# Substitutions in a nanobody modelled against a bacterial STAS domain-containing protein

The starting design was a 126-residue nanobody, modelled against a helical face of a bacterial STAS domain-containing protein. Nothing was measured in the laboratory: structures and outcomes alike came from structure prediction.

Target: MSTESIPVTVNGKVAIVTAPSYVNEKSAEAISEECSGLITDGVSLILIDMKECRMVNSVGVAIIIEIIEVLDEQGGSLGFCSLSETIAKTFQIMGLKELAGMYSDQEEALAALAAA

Starting nanobody: QVQLVESGGGLVQAGGSLRLSCAVSGRTSSTHAMGWFRQAPGKEREFVATIRWSDGSTLYADSVKGRFTISRDTAKNMVFLQMNSLKIEDTALYYCAVDVFRTSSLSTSPRRYAYWGQGTQVTVSS

Here is the predicted structure of the unmutated complex.
Amino acid sequence: MSTESIPVTVNGKVAIVTAPSYVNEKSAEAISEECSGLITDGVSLILIDMKECRMVNSVGVAIIIEIIEVLDEQGGSLGFCSLSETIAKTFQIMGLKELAGMYSDQEEALAALAAA
Amino acid sequence: QVQLVESGGGLVQAGGSLRLSCAVSGRTSSTHAMGWFRQAPGKEREFVATIRWSDGSTLYADSVKGRFTISRDTAKNMVFLQMNSLKIEDTALYYCAVDVFRTSSLSTSPRRYAYWGQGTQVTVSS
């Protein structure tokens, strides 16, 4: 039993994956599982919605970075939206701002990912 | 850019052996696992074996367990499949695949494998 339910919806060409309250090794592996199906089905644009996320740890973030790298390798892109101020600061310190877009909400993120 | 090249297929009599090889090039992301799948005419692609890159742990389809052995060479980015005691039912196009997604367990699902080779034909005759 390796998975928590990770909500996924599709809006146009973008798949929206909703992160859980705590992004750690276990939950990031569940996110990676969902992303694997999306990517192999041909999705090149993924948005991780952080609206419910209150905490992350370094292993969880490292797993998400690996997903970013896979999408980059295939010519796609990954972004984040709806980060709390604390998590946005943590992601900036960890260098994720240079790896992926960070947007205030889904609408801003979808517009940016579609334009790219 | 990413290329997987299988080799070692061919025609062999039932009861014989073959060794398949697969080399991976052109990748910048990490490898979690590599595996072998096969597809016989008119059938869906099916799992054969996979190996975790970090520790070498393995998973086999029941139909090949005890006859096939997967192994890896991490320095050369290669995976191998030793196939012994071959049966006519093993006739198929054999694909090498790379799982790039870090998860808690090895997967038998093709949807977990991001990159695929073109395949090498194995034909087992009586």

Residues are numbered sequentially along each chain, without an antibody scheme. Most initial contacts came from the nanobody's CDR3, where Val100 and Phe101 lay against target Val70, and Arg102, Arg111 and Arg112 formed salt bridges with target Glu66, Asp41 and Glu33, respectively. Thr28 and Ser29 in CDR1, with Tyr115 in CDR3, hydrogen-bonded to target Glu73. A script made each variant by substituting nanobody residues in the template, the best design up to that point.

(1) The first variant was Arg27Met/Phe101Asn/Thr103Ser. Arg27, in CDR1, had grazed target Glu73, while Phe101 had rested on target Ser36, Ile39 and Val70, and Thr103 on target Glu33. The variant was a poorer predicted binder, with no reliable placement on the target. A polar amide may have suited the largely hydrophobic site of position 101 badly, although the substitutions could not be judged separately.

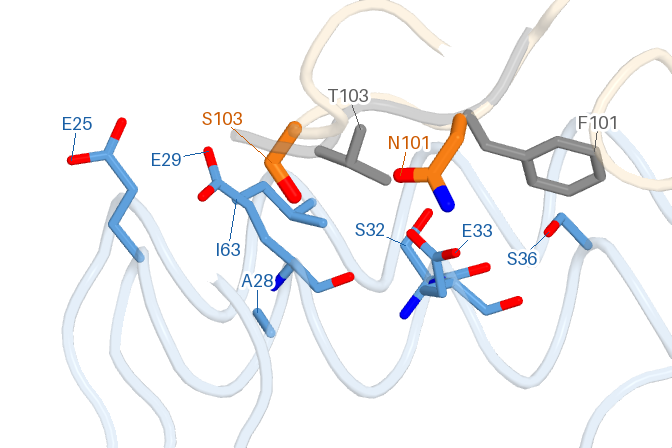
Phe101Asn and Thr103Ser, laid onto the template's pose near target Ser32, Glu33 and Ser36, with old side chains gray, new ones orange and target residues blue. Here and below, any dashes link polar atoms that lie close in one sampled model; the text goes by what most predictions agree on, which may be fewer bonds.

(2) Arg27Gln/Arg102Asn/Ser104Gln altered Arg27 again, together with Arg102, which had contacted target Ser32, Ile63 and Glu66, and Ser104, whose backbone had hydrogen-bonded to target Glu29. The combination was predicted to impair binding, and the complex was left uncertain. Removing two positive charges opposite an acidic surface was a plausible cause.

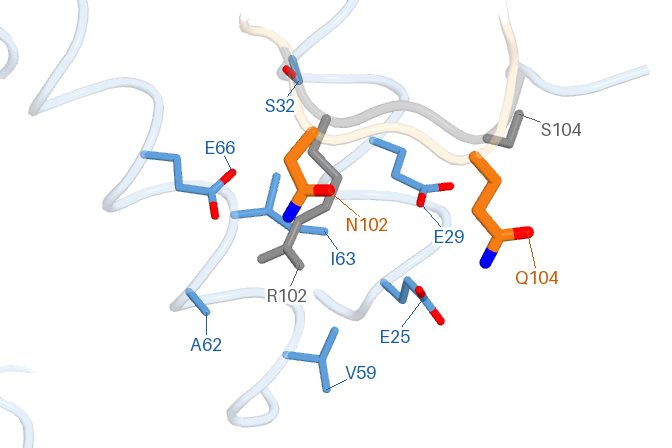
Arg102Asn and Ser104Gln, laid onto the template's pose near target Glu29, Ser32, Ile63 and Glu66.

(3) Arg102Val/Ser104Gly/Arg111Leu changed the same CDR3 pair along with Arg111, which had contacted target Gly37 and Thr40 and paired with Asp41. This variant came out behind in the prediction and lacked a dependable binding mode. Neither valine nor leucine can form a salt bridge, so lost charge pairing may have contributed.

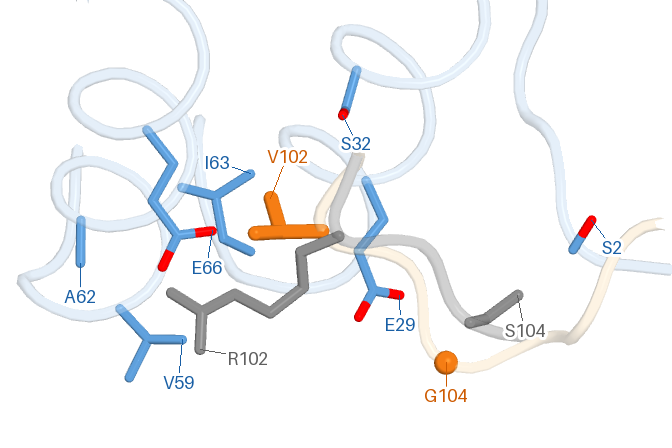
Arg102Val and Ser104Gly, laid onto the template's pose near target Glu29, Ile63 and Glu66.

(4) In Ser29Leu/Phe101Leu/Thr103Tyr, the outgoing Ser29 had hydrogen-bonded to target Glu73, Phe101 had covered the patch around target Val70, and Thr103 had touched target Glu33. The set was predicted to be deleterious. No trustworthy complex emerged to show why; the missing serine hydroxyl and the added bulk at 103 were possibilities, but no substitution was isolated.

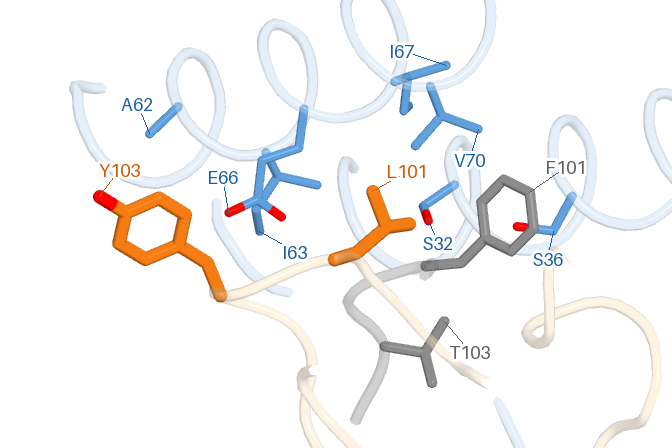
Phe101Leu and Thr103Tyr near target Ser32, Ser36, Ile67 and Val70.

(5) Ser30Arg/Ala114Leu replaced a CDR1 serine with no persistent target contact and a CDR3 alanine that had only brushed target Thr40 and Gln74. The modelled interaction got stronger, and the variant became the template. Arg30 formed salt bridges with target Glu69 and Glu73 and lay against Val70, while Leu114 packed against target Thr40 and Gln74. Added charge pairing and packing together apparently outweighed the loss of the contacts that nanobody Val2 and Thr28 had made with target Glu73.

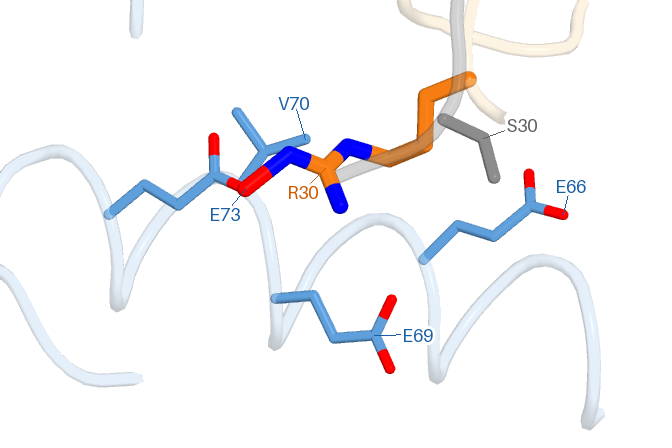
Ser30Arg near target Glu66, Glu69, Val70 and Glu73.

(6) Leu114Trp put an indole in place of the leucine lying against target Thr40 and Gln74. The result was a much poorer predicted binder that could not be positioned with confidence. The large, rigid ring system may not have fitted the space leucine had occupied.

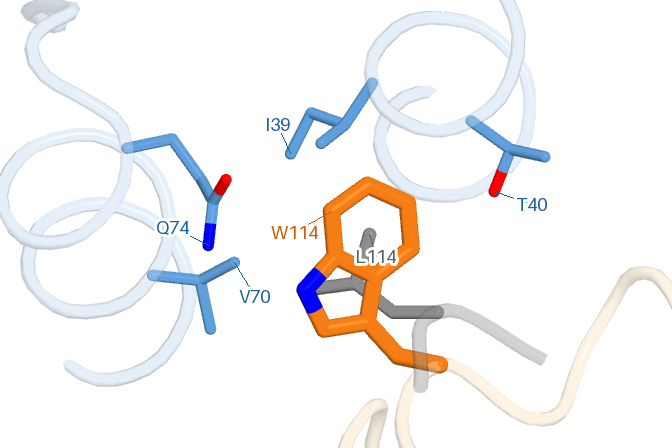
Leu114Trp near target Ile39, Thr40, Val70 and Gln74.

(7) Leu114Tyr offered target Thr40 and Gln74 a smaller ring bearing a hydroxyl. It was predicted to impair binding severely, again without a well-defined complex. Taken with the tryptophan result, this suggested that the site accommodated a branched aliphatic group more readily than a large aromatic one.

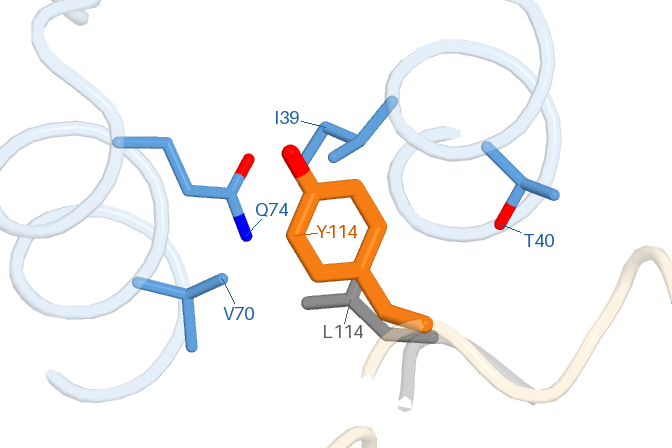
Leu114Tyr beside target Ile39, Thr40, Val70 and Gln74.

(8) His32Tyr/Asp99Ala/Phe101Leu changed His32 in CDR1 and Asp99 in CDR3, neither in steady contact with the target, and Phe101, which had touched target Ser36, Ile39 and Val70. The variant came out ahead in the prediction and was carried forward. Leu101 kept target Ser36 and Val70 and reached Ile67 instead of Ile39, whereas Tyr32 and Ala99 made no lasting contact. A closer fit at 101 or less negative charge near the acidic target could have helped, but this variant could not distinguish them.

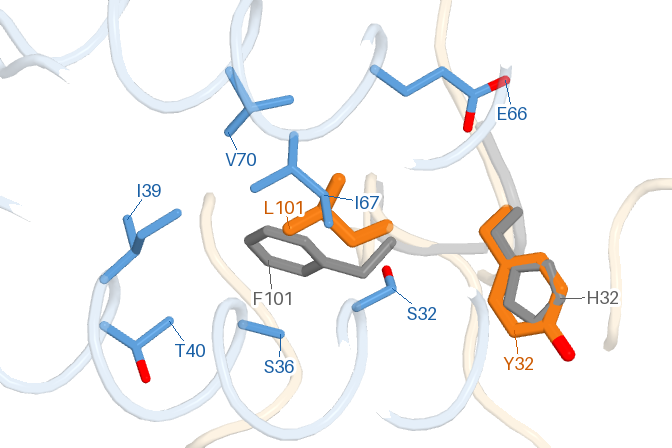
Phe101Leu and His32Tyr near target Ser36, Ile39, Glu66, Ile67 and Val70.

(9) The next variant was Arg30His/Arg102Ile/Leu114Met. In the template, Arg30 had paired with target Glu69 and Glu73, Arg102 with target Glu25 and Glu66, and Leu114 had packed against target Ile39 and Gln74. The modelled interaction got far weaker, and no credible arrangement was found. Isoleucine is uncharged and histidine mostly so, making lost salt bridges a likely factor, though the methionine's share remained unknown.

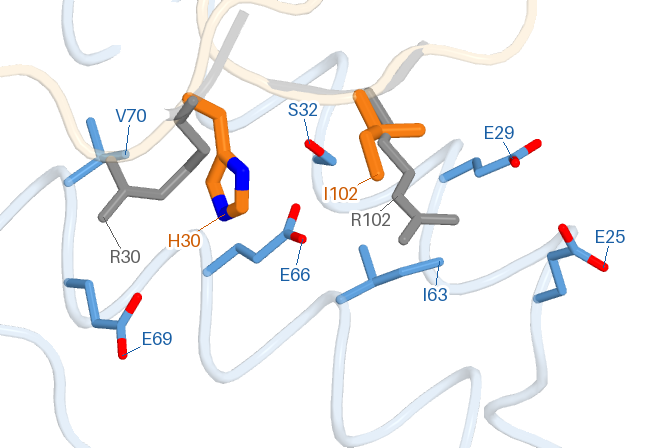
Arg102Ile and Arg30His near target Glu25, Glu66, Glu69 and Val70.

(10) Ser105Gly removed a CDR3 side chain that had no regular contact with the target. The substitution was predicted to be beneficial and was retained. Gly105 also stayed clear of the target, but elsewhere Arg27 gained a salt bridge with target Glu73, Tyr32 a hydrogen bond to target Glu66, and Arg102 packing against target Glu25. The effect was presumably indirect, with glycine's backbone freedom letting the loop settle differently.

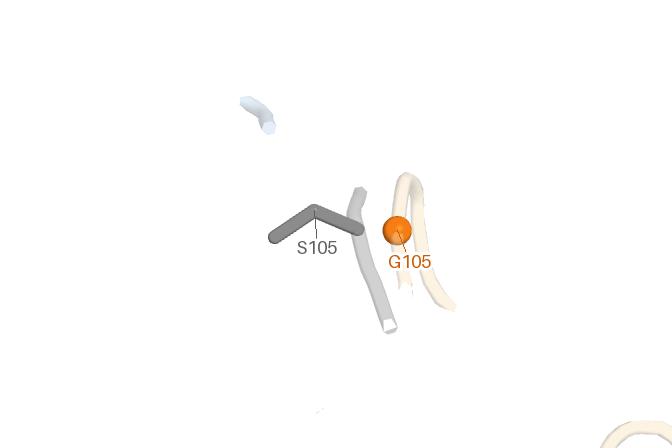
Ser105Gly, with no target residue close enough to be drawn.

(11) Leu101Phe restored the original residue where leucine had touched target Ser36, Ile67 and Val70. The variant fell far behind in the prediction. Phe101 contacted target Ile39 instead of Ile67, Arg27 lost its salt bridge, and Leu114 lost target Ile39. This single substitution supported leucine at 101, perhaps because the ring seated the loop less well against the helices.

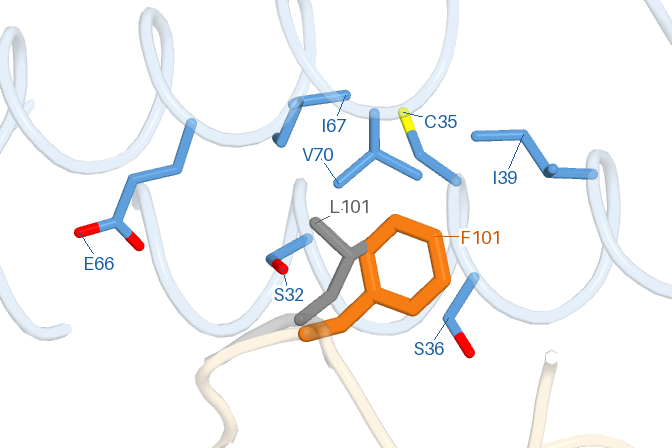
Leu101Phe near target Ser36, Ile39, Ile67 and Val70.

(12) Tyr32Phe deleted the hydroxyl of the nanobody tyrosine that had hydrogen-bonded to target Glu66. This was predicted to be deleterious. Phe32 made no stable target contact, suggesting that in this template the polar tip offered the carboxylate something the bare ring could not.

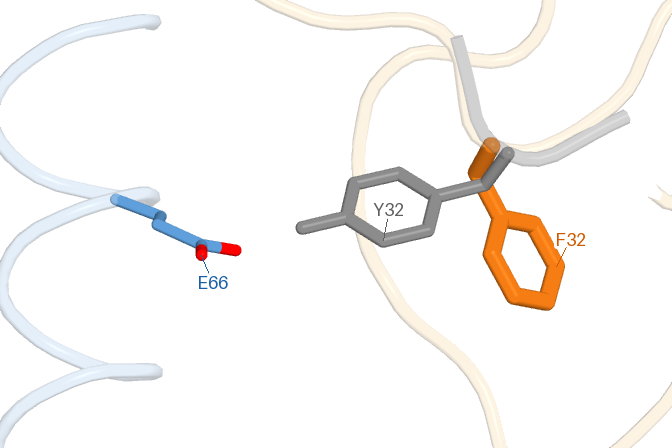
Tyr32Phe near target Glu66.

(13) Thr103Asn exchanged the CDR3 threonine resting on target Glu33 for an amide. The modelled interaction got weaker. Asn103 left target Glu33 and only skimmed Glu29, although Tyr32 gained packing on target Glu66 and the backbones of Arg111 and Arg112 hydrogen-bonded to target Ser36. Threonine's compact, branched shape may have mattered more than these additions.

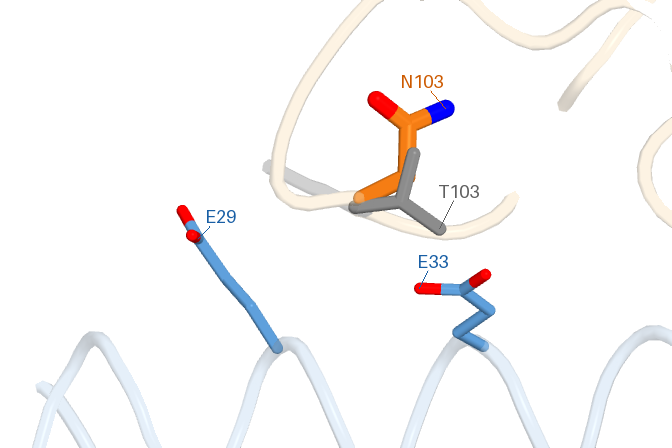
Thr103Asn near target Glu29 and Glu33.

(14) Arg112Leu replaced a CDR3 arginine that had both packed against target Glu33 and formed a salt bridge with it. The variant was a better predicted binder and became the template. Leu112 packed against target Glu33 and Ser36, while the Tyr32 hydrogen bond and the packing of Arg102 on target Glu25 and Leu114 on target Ile39 disappeared. The contacts did not fully explain the gain; possibly, covering the helix with a nonpolar group was worth more than an exposed ion pair.

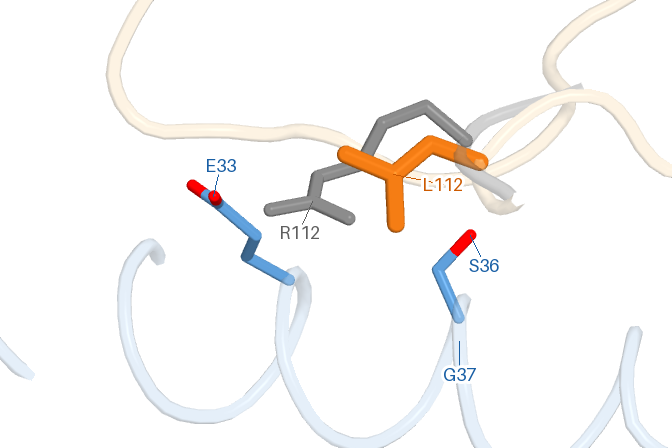
Arg112Leu near target Glu33, Ser36 and Gly37.

(15) Leu101Phe was made in this new background, where leucine had touched target Ser36, Glu66, Ile67 and Val70. It was predicted to be strongly deleterious. Phe101 kept target Ile67 this time and exchanged Glu66 for Ile39, while Arg102 regained packing on target Glu25. Loss of Ile67 therefore could not account for both phenylalanine results, and side-chain shape seemed the likelier explanation.

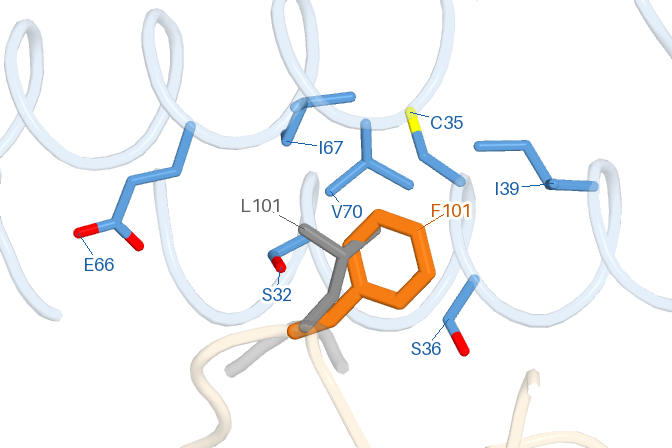
Leu101Phe near target Ser36, Ile39, Glu66, Ile67 and Val70.

The best design overall was variant 14, carrying Ser30Arg/His32Tyr/Asp99Ala/Phe101Leu/Ser105Gly/Arg112Leu/Ala114Leu. It was a far better predicted binder than the starting nanobody, and its interface was modelled with confidence.

Final sequence: QVQLVESGGGLVQAGGSLRLSCAVSGRTSRTYAMGWFRQAPGKEREFVATIRWSDGSTLYADSVKGRFTISRDTAKNMVFLQMNSLKIEDTALYYCAVAVLRTSGLSTSPRLYLYWGQGTQVTVSS

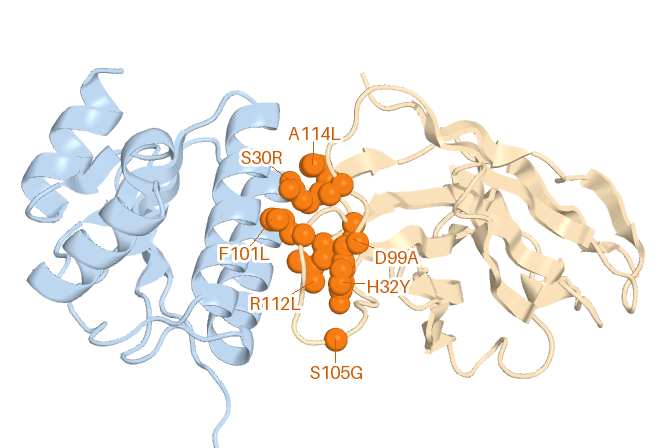
The whole final complex, with the target pale blue, the nanobody pale orange and side chains differing from the start as orange spheres.

The predictions favored a binder that covered the target's hydrophobic patch with aliphatic side chains and met the surrounding carboxylates with arginines. Nanobody Val100 and Leu101 occupied the patch around target Val70, with Leu112 against target Glu33 and Ser36, and Leu114 against target Thr40 and Gln74. In the final model, Arg30 paired with target Glu69, Arg102 with target Glu25 and Glu29, and Arg111 with target Asp41, although these arginines were only ever varied alongside other positions. Nanobody Ser29, Ser104 and Tyr115 hydrogen-bonded to target Glu73, Glu33 and Gln74, respectively.

Single substitutions in the nanobody also favored threonine over asparagine at 103, glycine over serine at 105, and tyrosine over phenylalanine at 32, even though the tyrosine's hydrogen bond did not persist. The clearest choices to avoid were phenylalanine at 101 and tryptophan or tyrosine at 114. Combinations that removed Arg102 consistently fared worse, yet leucine was preferred to arginine at 112, so the predicted value of a positive charge on this acidic face depended on where it sat.